Engineer: What surface does the binder cover? The target is a DUF6953 family protein from Acinetobacter, possibly just one domain of it.

Target: MIQALIARLTSHLAYYKLLNHEELIGILCIEYESAYVTINDQGNQVIDKKLLKAFKKITETTVVWDRAQRAWRLREEHDLVGSRMQ

Starting binder, a 94-residue minibinder: SELTEEEIEELVEEGEVEVEEILARFLRRHKRNPKGRRIALAIYRGYRRSLGRARTAREKRRTVRSFFLLMHILYFQVGDKENAKRVLRVYIRS

Analyst: It covers a target helix bearing I25, G26, C29 and I30, a loop with S34, and a strand running through V37 and I39 toward D41. The binder's third helix lies across this patch, flanked by its second and fourth. All structures and binding outcomes here are computational estimates, and none has been measured.

Engineer: The first candidate is I39W. What does the binder's I39 touch?

Analyst: From the second helix, it meets the target's own I39 and D41. The mutation is predicted to be severely damaging. No reliable complex emerges, perhaps because tryptophan is too bulky here.

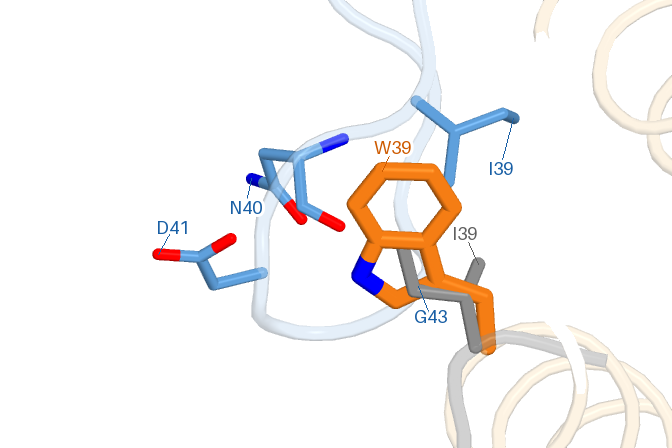
Binder I39W near target I39 and D41, with the old side chain gray, the new one orange and target residues blue. Here and below, any dashes link polar atoms that lie close in one sampled model; the text goes by what most predictions agree on, which may be fewer bonds.

Engineer: What about L88F, in the fourth helix?

Analyst: L88 rests against target C29 and I30. Predicted affinity falls sharply, and the binder has no convincing placement. A rigid ring probably cannot fit where leucine does.

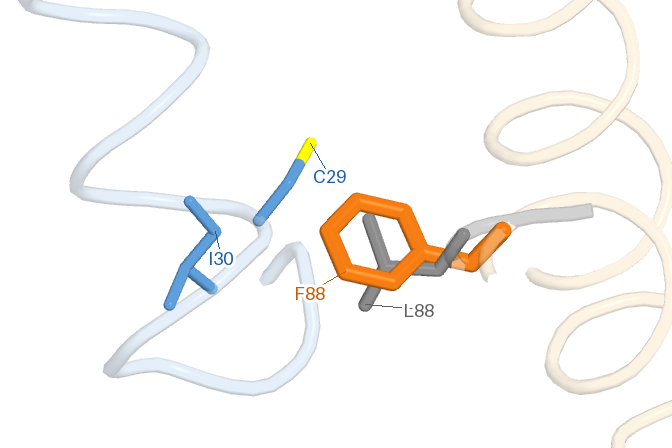
Binder L88F beside target C29 and I30.

Engineer: And E14T/I73L?

Analyst: E14, in the first helix, has no lasting target contact. I73, in the third, touches target C29, V37, T38 and I39. The pair is predicted to be advantageous and becomes the baseline. T14 stays off the interface, and L73 keeps C29 and V37. Binder I43 and L74 now reach target I39, and binder Y91 reaches target I30. Leucine may let its neighbours settle closer, though this candidate cannot separate the mutations.

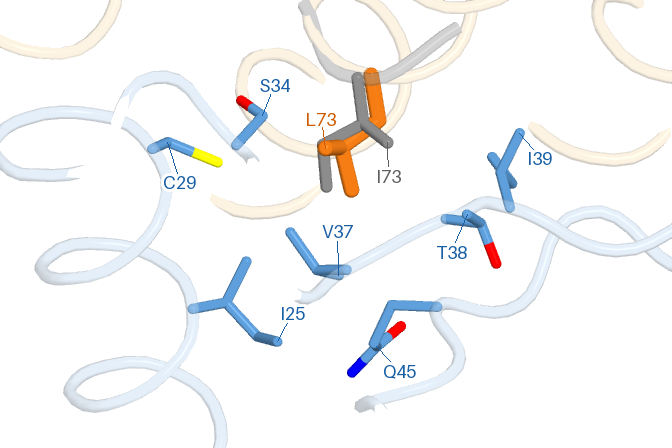
Binder I73L with target C29, V37, T38 and I39.

Engineer: How does K35Y/A42H compare with that baseline?

Analyst: In the second helix, K35 forms a salt bridge with target D41, and A42 grazes target Q42. This candidate is predicted to bind far more weakly. Y35 lies against D41 without a complementary charge, and H42 only brushes D41 and Q42. Losing the charge pair is a plausible cause, but histidine may contribute.

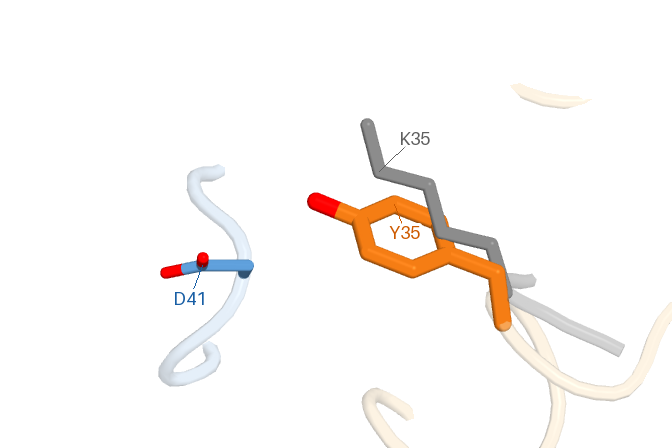
Binder K35Y beside target D41.

Engineer: What happens with L69Q/H72F, in the third helix?

Analyst: L69 sits on target I25, G26 and C29, while H72 touches C29 and hydrogen-bonds to target S34. Predicted affinity drops steeply, with no dependable binding arrangement. Glutamine brings a polar group to a nonpolar patch, and phenylalanine cannot make the hydrogen bond. Either could be responsible.

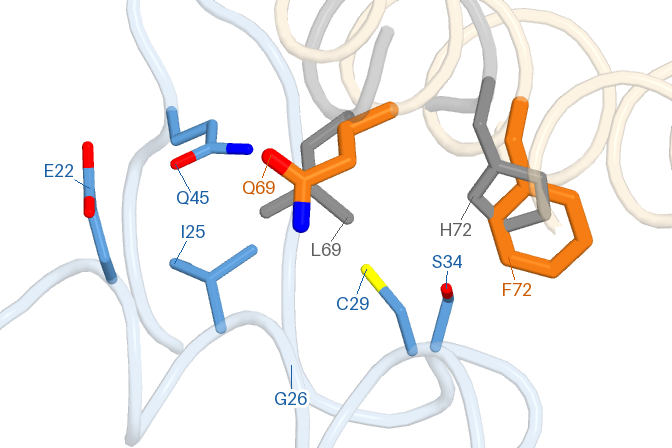
Binder L69Q/H72F with target I25, G26, C29 and S34.

Engineer: What does I39A do?

Analyst: It shortens the isoleucine lying against target I39 and D41, and is predicted to be highly damaging. Alanine keeps only D41. Binder K35 loses its salt bridge, although binder R38 forms one with D41, and binder I43 leaves target I39. Taken with tryptophan, this suggests that a medium-sized side chain positions the second helix best.

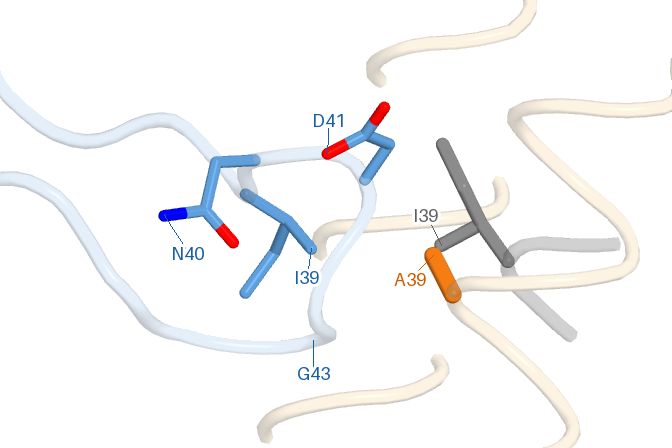
Binder I39A near target I39 and D41.

Engineer: And L88Q?

Analyst: This replaces the leucine covering target C29 and I30. Predicted affinity falls a long way. Q88 hydrogen-bonds to the C29 backbone but gives up the nonpolar packing, and binder I43 and L74 lose target I39. Since phenylalanine also fares poorly, both shape and hydrophobicity seem to matter.

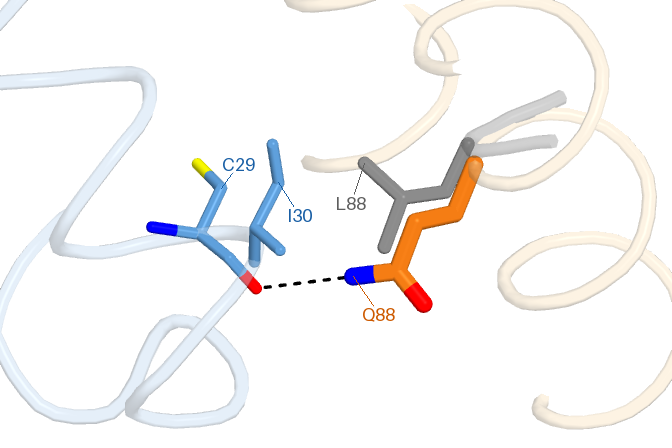
Binder L88Q beside target C29 and I30.

Engineer: How about I39S/H72S?

Analyst: Binder I39 contacts target I39 and D41, and H72 contacts target C29 and S34. The pair is predicted to be very damaging. No trustworthy complex forms, probably because small polar serines leave both sites underfilled, though their shares are unknown.

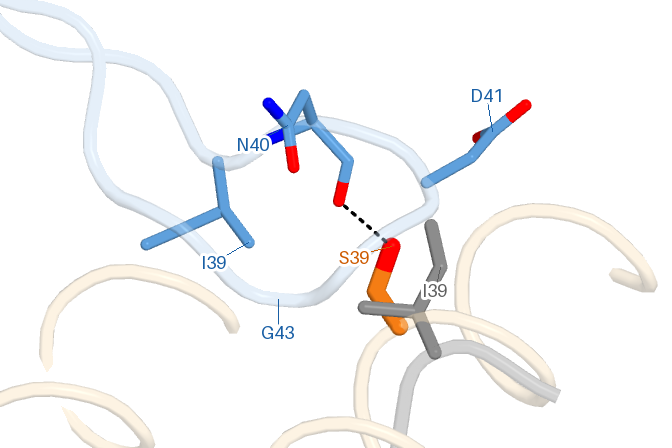
Binder I39S near target I39 and D41.

Engineer: What comes of F76R?

Analyst: F76, in the third helix, leans on S34 in the target loop. The candidate is predicted to bind much more tightly and becomes the baseline. R76 keeps S34 and hydrogen-bonds to the backbone of target E33, so a long, charged donor seems to suit this polar edge. Binder R65 and L69 also gain contact with target E22, and binder L70 with target N44. Binder I39 and L74 slip from target I39, and binder Q77 loses its hydrogen bond to that residue's backbone. A small shift of the whole binder may therefore contribute.

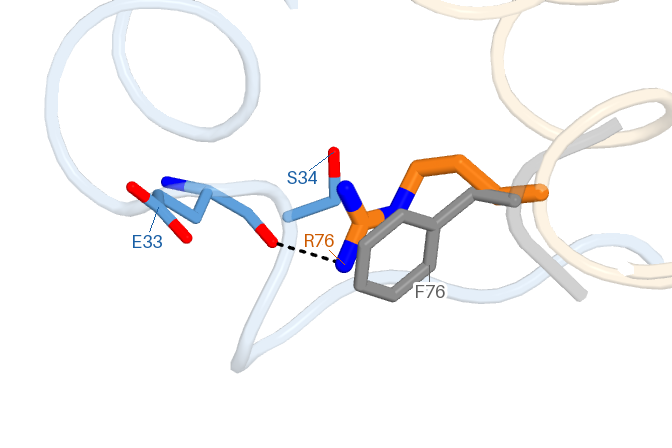
Binder F76R with target E33 and S34.

Engineer: What about L70R/V90L?

Analyst: L70 touches target I39, N44 and Q45, while V90 makes no persistent target contact. The pair is predicted to be tolerated, with about the same affinity, so the baseline stands. R70 keeps I39 and Q45 and hydrogen-bonds to N44 and the target G43 backbone. L90 remains off the interface. Binder R65 and L69 lose target E22, including R65's salt bridge, which may offset the new bonds.

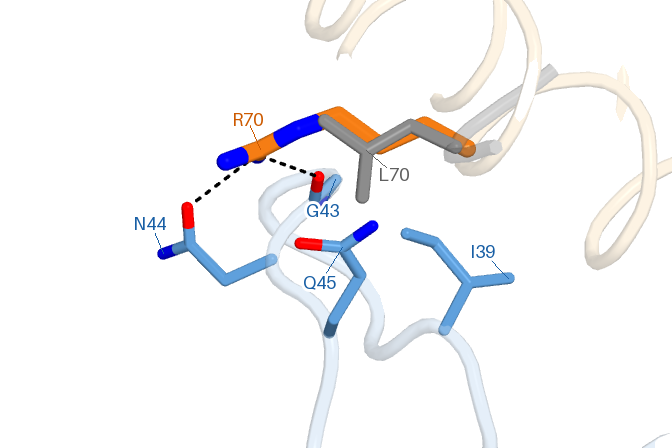
Binder L70R with target I39, G43, N44 and Q45.

Engineer: And L73I on its own?

Analyst: L73 now touches target C29, V37 and I39. Restoring isoleucine makes predicted affinity fall heavily. I73 keeps those partners and adds T38, but binder I43 loses target I39, and packing against target E22 and N44 thins. Isoleucine branches close to the backbone, which may seat the helix less well. This supports leucine as the useful part of E14T/I73L.

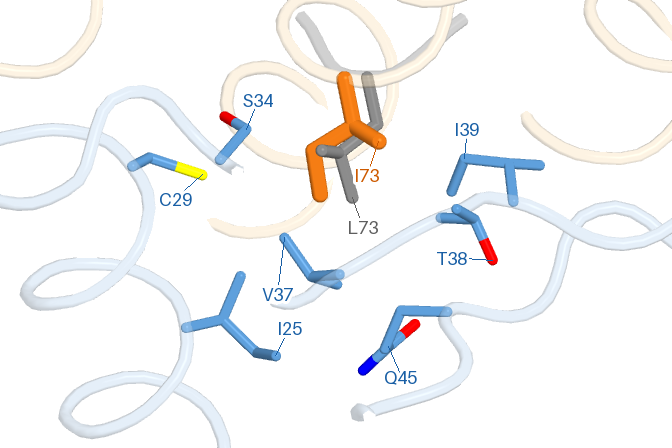
Binder L73I with target C29, V37, T38 and I39.

Engineer: What does S66K/L69F give?

Analyst: S66 only skims target E22, while L69 spans target E22, I25, G26 and C29. Much weaker binding is predicted, and the binder's position is unresolved. Phenylalanine may crowd the target helix, but lysine's effect cannot be separated out.

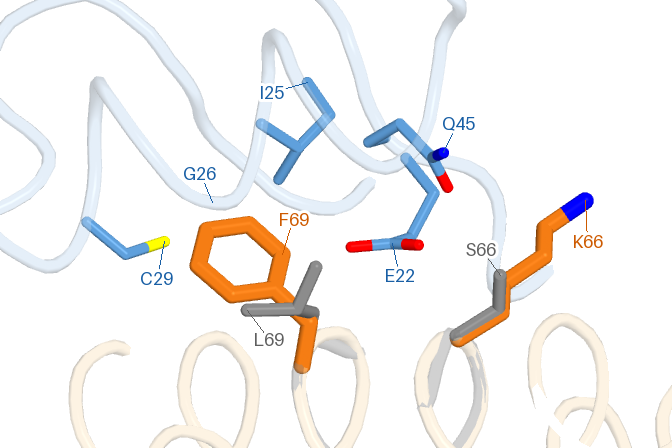
Binder S66K/L69F, overlaid on the earlier pose, with target E22, I25, G26 and C29.

Engineer: How does L73I/I92L fare?

Analyst: L73 contacts target C29, V37 and I39, and I92, in the fourth helix, contacts target I30. Predicted affinity is far lower. L92 retains I30, while I73 again adds T38 as packing against target E22 thins. L73I alone could account for this, so it says little about L92.

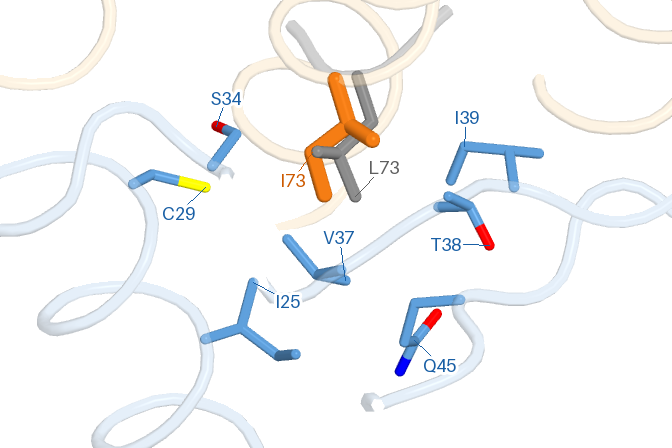
Binder L73I among target C29, V37, T38 and I39.

Engineer: What about Y91H?

Analyst: Y91 lies along target E22, G26 and I30 and hydrogen-bonds to E22. The mutation is predicted to be damaging. H91 holds no consistent target contact, and binder R65 and L69 also lose E22. Histidine is probably too short to supply both tyrosine's packing and its hydrogen bond.

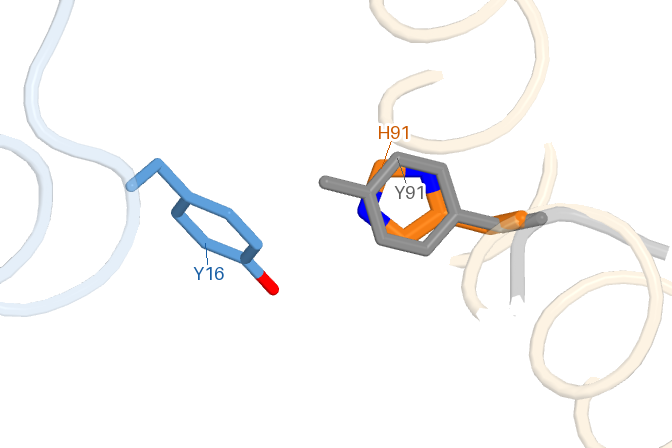
Binder Y91H with target Y16, the old binder overlaid on the new pose.

Engineer: And L69N/L74M?

Analyst: L69 covers target E22, I25, G26 and C29, whereas L74 just grazes target I39. This candidate is predicted to bind much more weakly. It has no credible docked arrangement. Asparagine seems a poor substitute for leucine's nonpolar surface, although methionine is not tested alone.

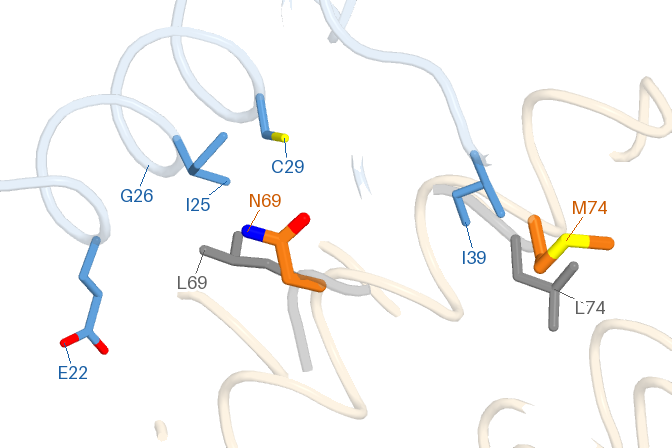
Binder L69N/L74M with target I25, G26, C29 and I39.

Engineer: What happens with L69S/L88I?

Analyst: Both leucines grip the target helix, L69 from E22 to C29 and L88 at C29 and I30. Predicted affinity falls greatly. The binder adopts a different pose, with S69 against target Y16 and I88 against target Y15. Altering both anchors probably dislodges it from the original patch.

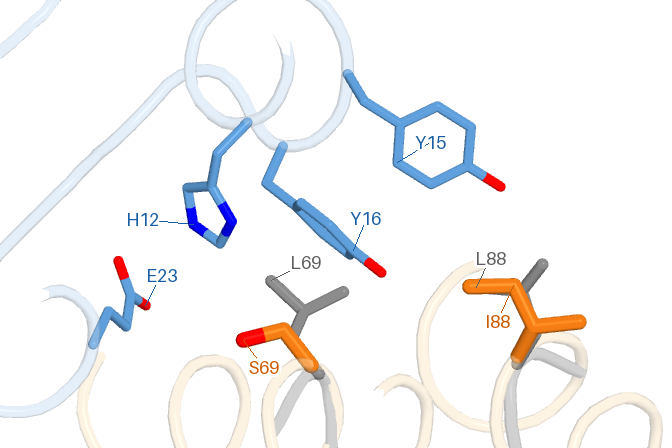
Binder L69S/L88I with target Y15 and Y16, the old binder overlaid on the new pose.

Engineer: Which design is best overall?

Analyst: The one carrying E14T/I73L/F76R. It has a confidently modelled interface and is predicted to bind far more tightly than the starting design.

Final binder: SELTEEEIEELVETGEVEVEEILARFLRRHKRNPKGRRIALAIYRGYRRSLGRARTAREKRRTVRSFFLLMHLLYRQVGDKENAKRVLRVYIRS

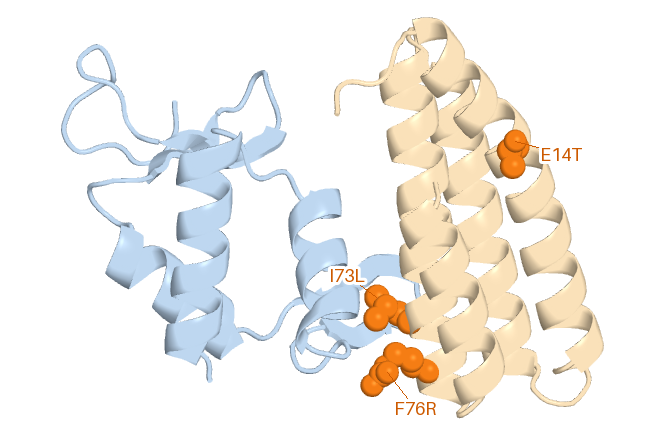
The whole final complex, with the target pale blue, the binder pale orange and side chains that differ from the start as orange spheres.

Engineer: So what does this target want from a binder?

Analyst: The predictions favor a closely fitted aliphatic core: binder L69 over target I25, G26 and C29, L73 against C29 and V37, and L88 against C29 and I30, with binder I92 alongside. The case for L69 rests on paired mutations only.

Around that core, they favor side chains that meet the target's polar groups. Binder R76 reaches the E33 backbone, and binder Y91 and R65 engage E22. Binder H72 at S34 and K35 at D41 look worth keeping, though neither is changed alone. Binder position 39 prefers isoleucine to the larger and smaller residues tried, while position 70 appears to accept leucine or arginine.

They argue against aromatic or polar replacements for the core leucines, isoleucine at binder position 73 and histidine at 91. An added contact or hydrogen bond seems worthwhile only if the rest of the interface stays well seated.